Tuning a minibinder against a macadamia NAC domain protein

The target is NAC domain-containing protein 2-like isoform X1 from Macadamia integrifolia, possibly just one domain of it: MDRGKEVKVSIPDLPGVRFRPDDCEVLYFLKDKLLGRLELPPGLIQENIDPYIYDPMELPKGDGFKRDKKAFFFTNKKENQTTKDGFWGHTTTEHIFDHDHILGLKKELVFSWAIQNQIIKTNWVSHEYSISPAIFSDEERRSIGEKIESYVVCGIHYKFVDPYDMSDEE

The starting binder is a 71-residue minibinder: MLSEEEEEKALRVARRLARQIFFFLKQGDYEDEEEAVEEELNAFEKAGFPLSVSADLVLDELRELIEEDRR

The two are predicted to dock like this:
């Protein structure tokens, strides 16, 4: 019963701590980032890599991906999310609320390979979060400008098959 | 029996799957190359998007990637 087998020390990562923000937390990080007051340790949400131009298995995901199984990125929306071997396709959109107030949107994107004239969906998923302009004051909106509508967080992960999730219903 | 066009498509699929499996092996998600290939082919089938490629072809492509990386 020895602690020696666990990954116990990370700077700033503590043993057993995973970065798993819920939808509201992600959007509050985005809000604080836009206001210039985000206080997360560097590298938990990456800034210097556009995740949507990479095939996801080639995307540099940071040291924490093995632990968290998800990587987060601040980036800007793009009209075209095509990569070397495929593209990210939008599937669904969900409104995220804090109590009875809209906080933002959560889009799901799925990576597909494009091979000749065939599209093959993969299990790579991006959750893309956009903040609602309504949560900012008029002064804040003027200060931030167009980034409110263009700047997003995306979280990218691979959806390993769970037998219960893949049951066909007839 | 695959046509020449179908064989070329199968090779392209195998290469892409091999690059994905190579990433997972480096992450420690699998310990064995043959197991990883079989598990990933099965995952696509269970997701409703079965890949029409042989495990041997994927494994061949995976081993080439591993050899290139060892350089």
């Amino acid at each position: 019963m020895d602690r020696g087998k666990e990954v116990k020390v990370s700077i700033p990562d503590l043993p057993g701590v995973r970065f798993r923000p819920d939808d509201c937390e992600v959007l509050y990080f985005l809000k604080d980032k836009l206001l210039g007051r985000l206080e997360l340790p560097p590298g938990l949400i990456q800034e210097n890599i556009d995740p949507y131009i990479y095939d996801p298995m080639e995307l540099p995901k940071g040291d924490g991906f093995k632990r968290d199984k998800k990587a987060f990125f601040f980036t800007n929306k793009k009209e075209n999310q095509t990569t070397k071997d495929g593209f990210w396709g939008h599937t669904t959109t969900e409104h995220i609320f804090d109590h009875d107030h809209i906080l933002g949107l959560k889009k799901e994107l799925v990576f597909s390979w494009a091979i000749q004239n065939q599209i093959i969906k993969t299990n790579w998923v991006s959750h893309e979060y956009s903040i609602s302009p309504a949560i900012f004051s008029d002064e804040e909106r003027r200060s931030i400008g167009e980034k409110i509508e263009s700047y997003v967080v995306c979280g990218i992960h691979y959806k390993f098959v769970d037998p219960y999730d893949m049951s066909d219903e007839e | 029996m695959l046509s020449e066009e179908e064989e070329e498509k199968a090779l392209r699929v195998a290469r892409r799957l091999a690059r994905q499996i190579f990433f997972f092996l480096k992450q420690g998600d699998y310990e064995d190359e043959e197991e990883a290939v079989e598990e990933e082919l099965n995952a696509f089938e269970k997701a409703g998007f079965p890949l029409s490629v042989s495990a041997d072809l994927v494994l061949d492509e995976l081993r080439e990637l591993i050899e290139e990386d060892r350089r």

The site centers on target strands carrying W113, I115, W124 and Y158. Around them lie the helical residues M57, E58 and F65 and loop residues including K69, D85, F160 and V161, so the surface mixes aromatic and aliphatic patches with charges of both signs. The binder covers it with its first two helices and the loops that follow them.

All structures and outcomes here are computed, and no claim about binding has been checked by experiment. Each step is made on the best design so far, the baseline, and compared with it.

1. R19K+Q20E yields a binder predicted to grip the target far less firmly than the baseline. Both positions are on helix 1, where R19 forms salt bridges with target E58 and D85, and Q20 lies against M57 and Y158 while hydrogen bonding to W124 and Y158. The variant has no reliable docked model, so its contacts are unknown. Lysine may span two acids less well than arginine, and glutamate puts a negative charge near an already acidic patch, but either change could be responsible.

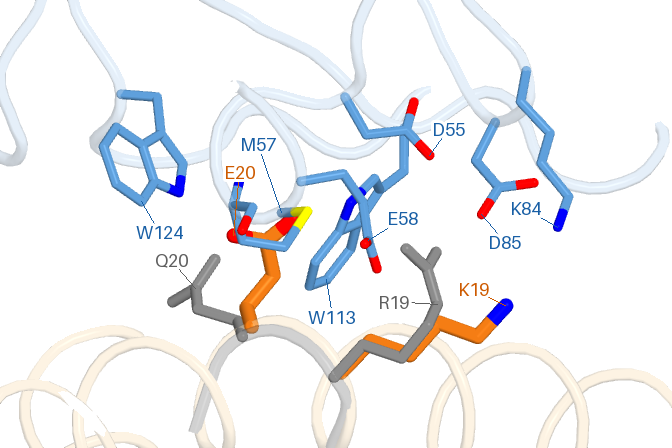
R19K+Q20E laid onto the baseline pose near target M57, E58, D85 and W124, with old side chains in gray, new ones in orange and target residues in blue. The close-ups each come from a single predicted structure, whose polar contacts are dashed; the text goes by what most predictions agree on, which may be fewer bonds.

2. The K9A+F23M variant is, by prediction, a much weaker binder than the baseline. On helix 1, K9 rests on target Q118 and hydrogen bonds to it, whereas alanine only grazes I115 and Q116. F23 sits among target M57, K61, F65 and W124, and methionine keeps only M57 and W124. Binder E40 gains some packing on Y158. Both changed sites lose contact, which plausibly explains the drop, though I can't divide the blame.

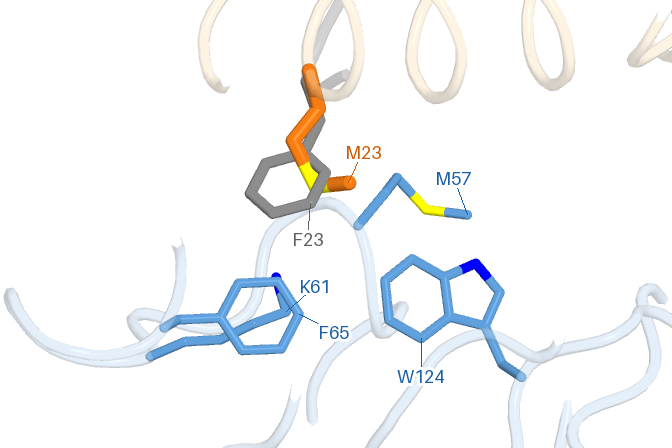
F23M with target M57, K61, F65 and W124.

3. Q27F seems to hurt predicted binding badly. Q27, late in helix 1, only brushes target F65 and K66, and with phenylalanine there the complex cannot be modelled with confidence. The old contacts are too light to explain this. Perhaps a rigid ring doesn't fit where a flexible polar chain does, even with a target aromatic nearby.

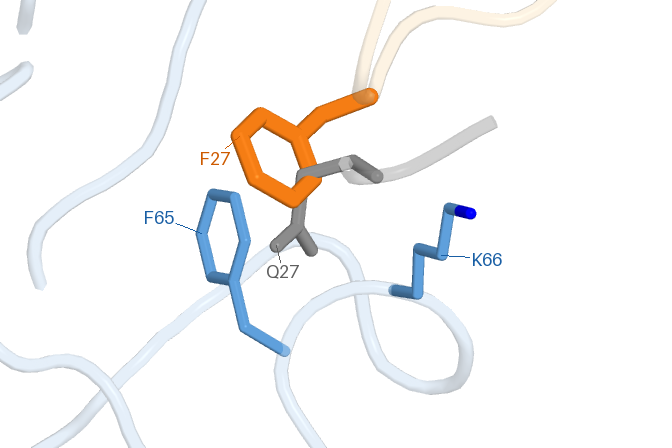
Q27F beside target F65 and K66.

4. Honestly, the R16S+E40F mutant looks like a big step backward in the model. R16 on helix 1 lies along target W113 and I115, pairs its charge with D85 and hydrogen bonds to the backbone of A114. E40 on helix 2 hydrogen bonds to target Y158. No trustworthy pose emerges for the variant. Serine lacks arginine's reach and charge, and phenylalanine can't stand in for a carboxylate, so both changes are suspects.

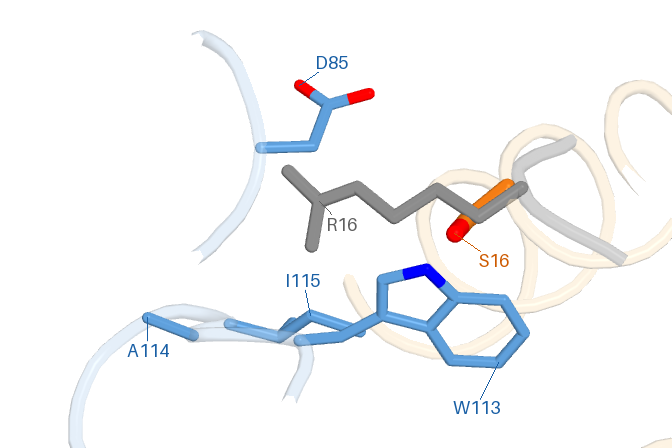
R16S laid onto the baseline pose, with target D85, W113, A114 and I115.

5. For F44Q, the computed verdict is an impaired binder. F44 on helix 2 presses against target W113 and T122, while glutamine manages only a glancing contact with K121. Elsewhere, binder R12 settles onto Q116 and L51 onto I120, without making up the difference. The likely reason is that a polar amide is a poor replacement for a hydrophobic ring against tryptophan.

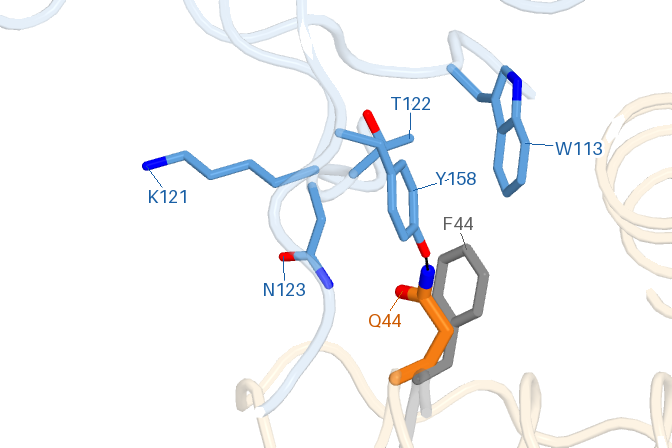
F44Q among target W113, K121, T122, N123 and Y158.

6. D29F+K46R gives a binder expected to hold the target much more loosely than the baseline. D29, in the loop after helix 1, forms a salt bridge with target K69 and leans on F160. Phenylalanine lies against both residues but can't pair with the charge. K46 on helix 2 has no consistent target contact, and arginine just skims P163. Binder R12 also gains packing and a hydrogen bond at Q116. The lost salt bridge is the most visible cost, although D29F isn't tested alone.

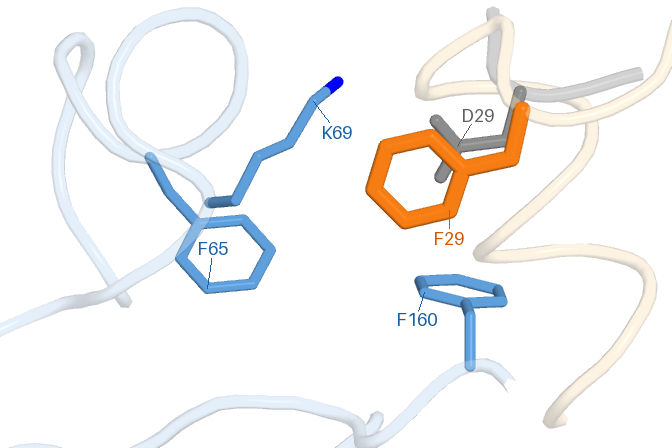
D29F with target F65, K69 and F160.

7. Set against the baseline, the E40V variant is a far weaker binder in the prediction. This time the helix 2 glutamate changes by itself, and no convincing complex results. Valine can't make the hydrogen bond to target Y158, and its branched shape is less favorable in a helix. Either could contribute, and the position is clearly more sensitive than its modest contact suggests.

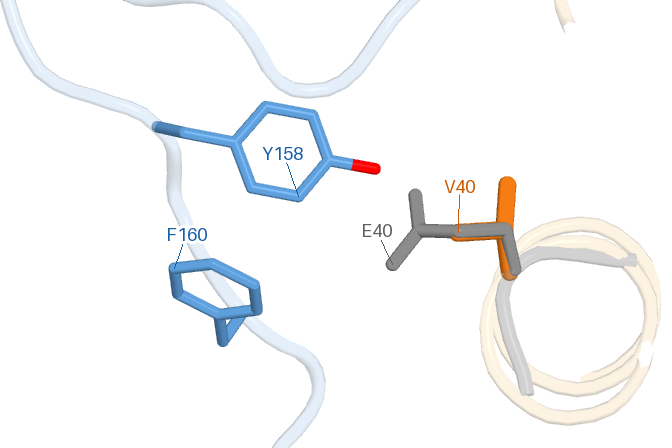
E40V laid onto the baseline pose near target Y158 and F160.

8. R16M+F23H appears to do heavy damage to modelled binding. The variant's placement on the target is uncertain, so I can only reason from the old contacts. Methionine could mimic the greasy stem of R16 along target W113 and I115, but not its polar links to D85 and the A114 backbone. Histidine keeps a ring at binder position 23, though a smaller, more polar one for the patch around M57, F65 and W124. Their effects can't be separated.

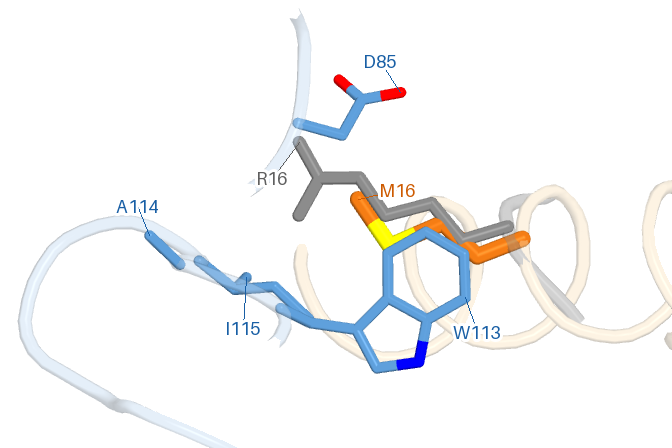
R16M with target D85, W113, A114 and I115.

9. Frankly, E40M looks like a major setback for predicted binding, and it too leaves no dependable pose. Methionine is about as long as glutamate and sits comfortably in helices, so length and helix preference alone are apparently not enough. That points toward the carboxylate and its hydrogen bond with target Y158.

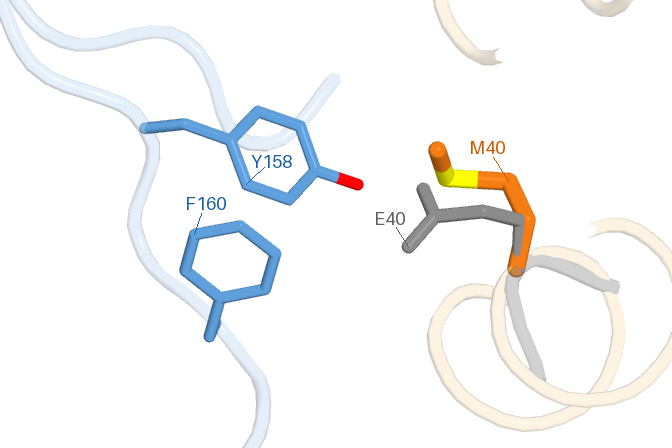
E40M laid onto the baseline pose next to target Y158 and F160.

10. The predicted verdict on F24M is a severely impaired binder. F24 on helix 1 nestles into an aromatic cluster made of target W124, Y158 and F160. With methionine, the model finds no docking it can trust. Since the replacement is still hydrophobic, I infer that this spot wants the broad, flat shape of the phenyl ring as well as its greasiness.

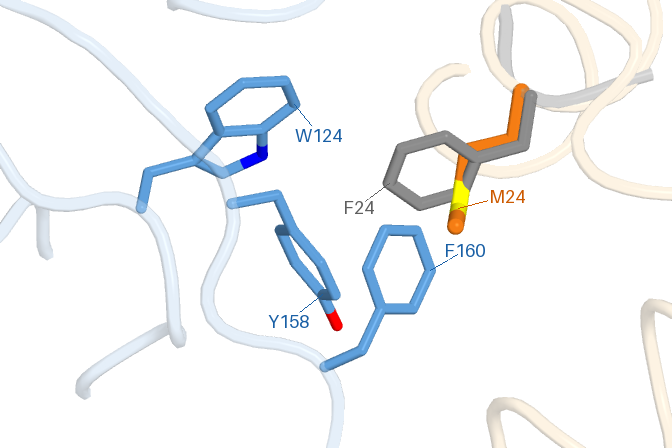
F24M laid onto the baseline pose, with target W124, Y158 and F160.

11. F44Y+F49Y produces a binder whose computed grip is weaker than the baseline's. F44 contacts target W113 and T122, but tyrosine lies against I120 instead. F49, in the loop after helix 2, rests on target K121, and its replacement also moves to I120 while hydrogen bonding to the K121 backbone. The new bond evidently doesn't pay for the rearrangement. As in step 5, position 44 loses W113 and the prediction worsens, though here the second change may share the blame.

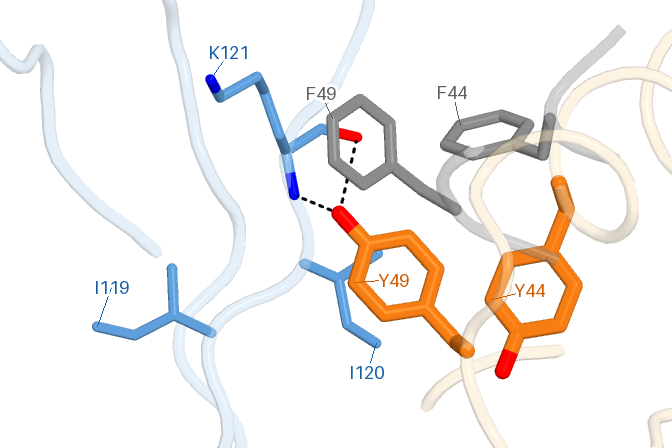
F44Y+F49Y near target I119, I120 and K121, with the old binder laid onto the new pose.

12. The L17I+F24H variant is modelled as a much poorer binder than the baseline. L17 on helix 1 sits against target W113, and isoleucine would move the side chain's branch closer to the backbone. Histidine would bring a smaller, polar ring into the W124, Y158 and F160 cluster. There is no credible pose to inspect. Step 10 makes F24H the natural suspect, but that doesn't clear L17I.

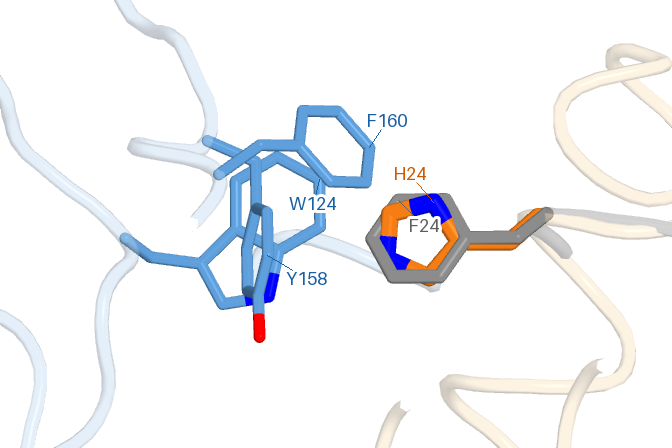
F24H laid onto the baseline pose among target W124, Y158 and F160.

13. E40D seems very harmful to predicted binding, and the complex again fails to settle into a reliable arrangement. Aspartate keeps the charge but is one methylene shorter, which may leave it out of reach of target Y158. Together with valine and methionine, this suggests that binder position 40 needs both the right polar group and the right length.

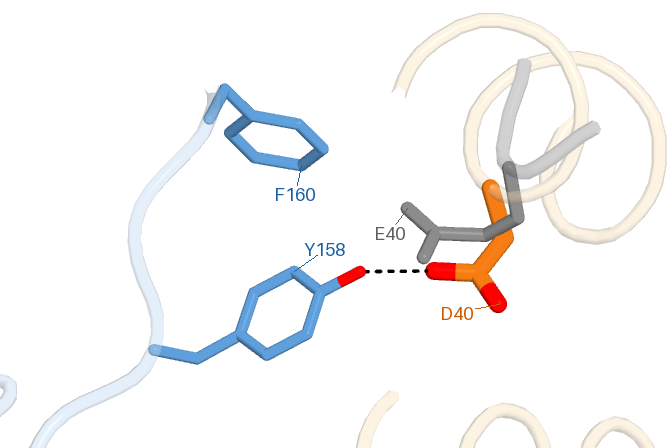
E40D beside target Y158 and F160.

14. To be honest, the R16H+D29V mutant looks like a long step backward in the calculation. Its binding mode is unresolved, but both changes remove a salt bridge partner. Histidine is shorter than arginine and mostly neutral, a poor match for target D85, and valine offers no charge to K69. Every variant so far that replaces R16 or D29 fares badly, always with a second change present.

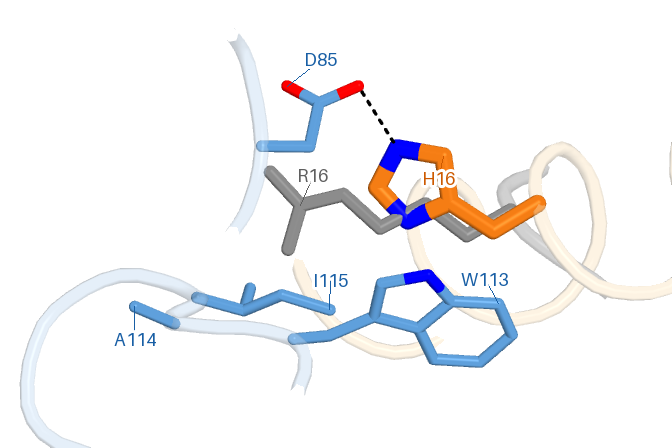
R16H with target D85, W113, A114 and I115.

15. For A43I, the modelled verdict is a greatly improved binder. Alanine on helix 2 touches target V161, while isoleucine reaches lightly toward N123, Y158 and F160. Binder E40 also picks up packing on Y158. These contacts are modest for so large a gain and don't fully explain it. My guess is that the larger hydrophobic side chain fills spare room and steadies helix 2 beside the aromatic cluster. A43I is carried forward into the baseline.

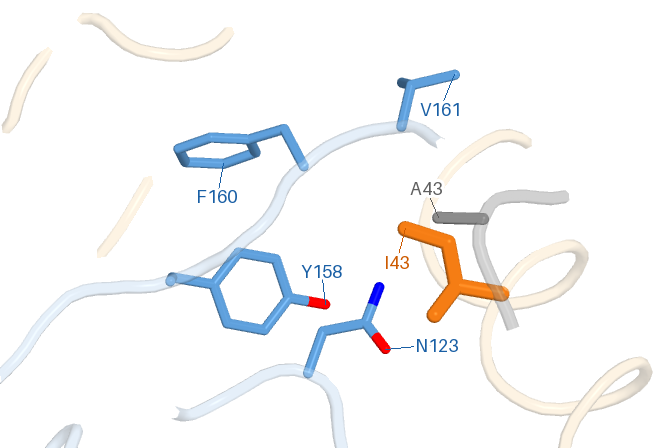
A43I with target N123, Y158, F160 and V161.

16. K9F+R12S yields a binder predicted to grip more firmly than the new baseline. In that baseline, these helix 1 residues do little, with K9 grazing target Q116 and Q118 and R12 grazing Q116. Phenylalanine now packs against I115, Q116 and Q118, serine just brushes I115, and binder K46 gains contact with V161. The ring's wider coverage is a plausible cause, but neither change is tested alone. Both join the baseline.

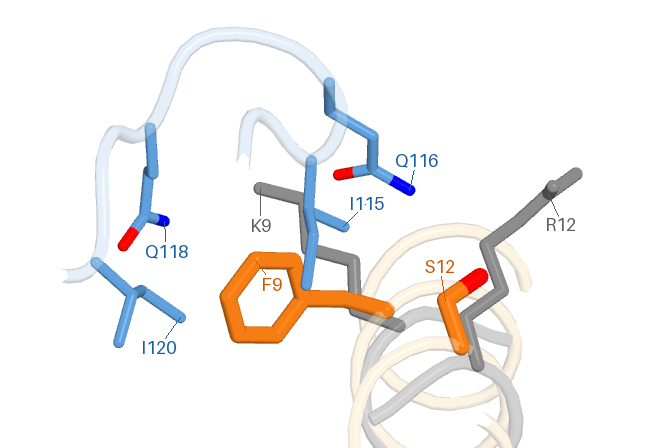
K9F+R12S near target I115, Q116, Q118 and I120.

17. Compared with that baseline, the Y30T variant is expected to be a far weaker binder. Y30, in the loop after helix 1, rests against target F160, and threonine keeps no lasting contact with the target. The effects spread: binder L17 comes off W113, and Q20 loses its packing on M57 and its hydrogen bond to Y158, while F49 gains contact with Q118 and I120. This suggests that the tyrosine helps hold the whole binder in register. The change is dropped.

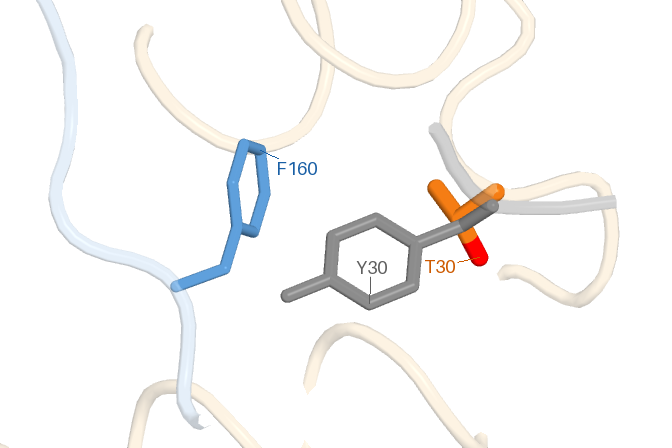
Y30T next to target F160.

The best design overall is the one from step 16, carrying K9F+R12S+A43I: MLSEEEEEFALSVARRLARQIFFFLKQGDYEDEEEAVEEELNIFEKAGFPLSVSADLVLDELRELIEEDRR

It is predicted to bind far better than the starting design, and its interface is modelled with confidence. In this complex, binder I43 packs against target N123, Y158 and V161.

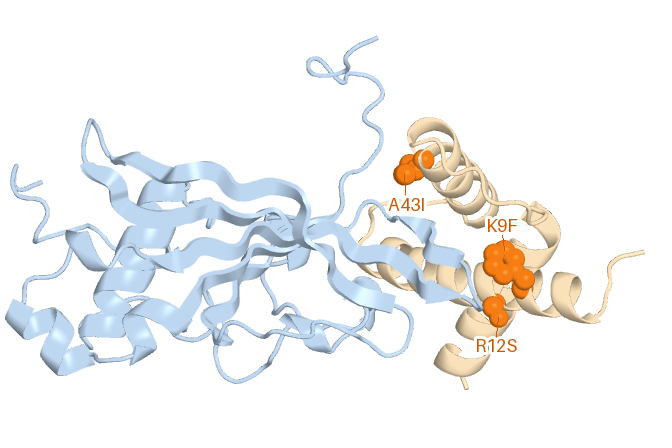
The whole final complex, with the target in pale blue, the binder in pale orange and the side chains that differ from the start as orange spheres.

So what does this target want? The predictions favor aromatic side chains over its hydrophobic patches: binder F24 in the W124, Y158 and F160 cluster, Y30 on F160 and F44 on W113, each supported by a single change. F23 against M57, F65 and W124 fits the same picture, on evidence from paired changes. They also favor isoleucine over alanine at binder position 43, and phenylalanine at 9 together with serine at 12.

Among the polar positions, the clearest predicted preference is for glutamate at binder position 40, hydrogen bonding to target Y158. The models also support keeping R16 and R19 opposite the target acids D85 and E58, Q20 against W124 and Y158, and D29 opposite K69, though these are only tested in pairs of changes.

What the predictions disfavor is trading interface rings for smaller or more polar side chains, giving up salt bridges for hydrophobic contact, and placing phenylalanine at binder position 27. Even conservative swaps such as E40D and F24M are costly in the models, so added bulk is best tried where there appears to be room, with the existing polar contacts left intact.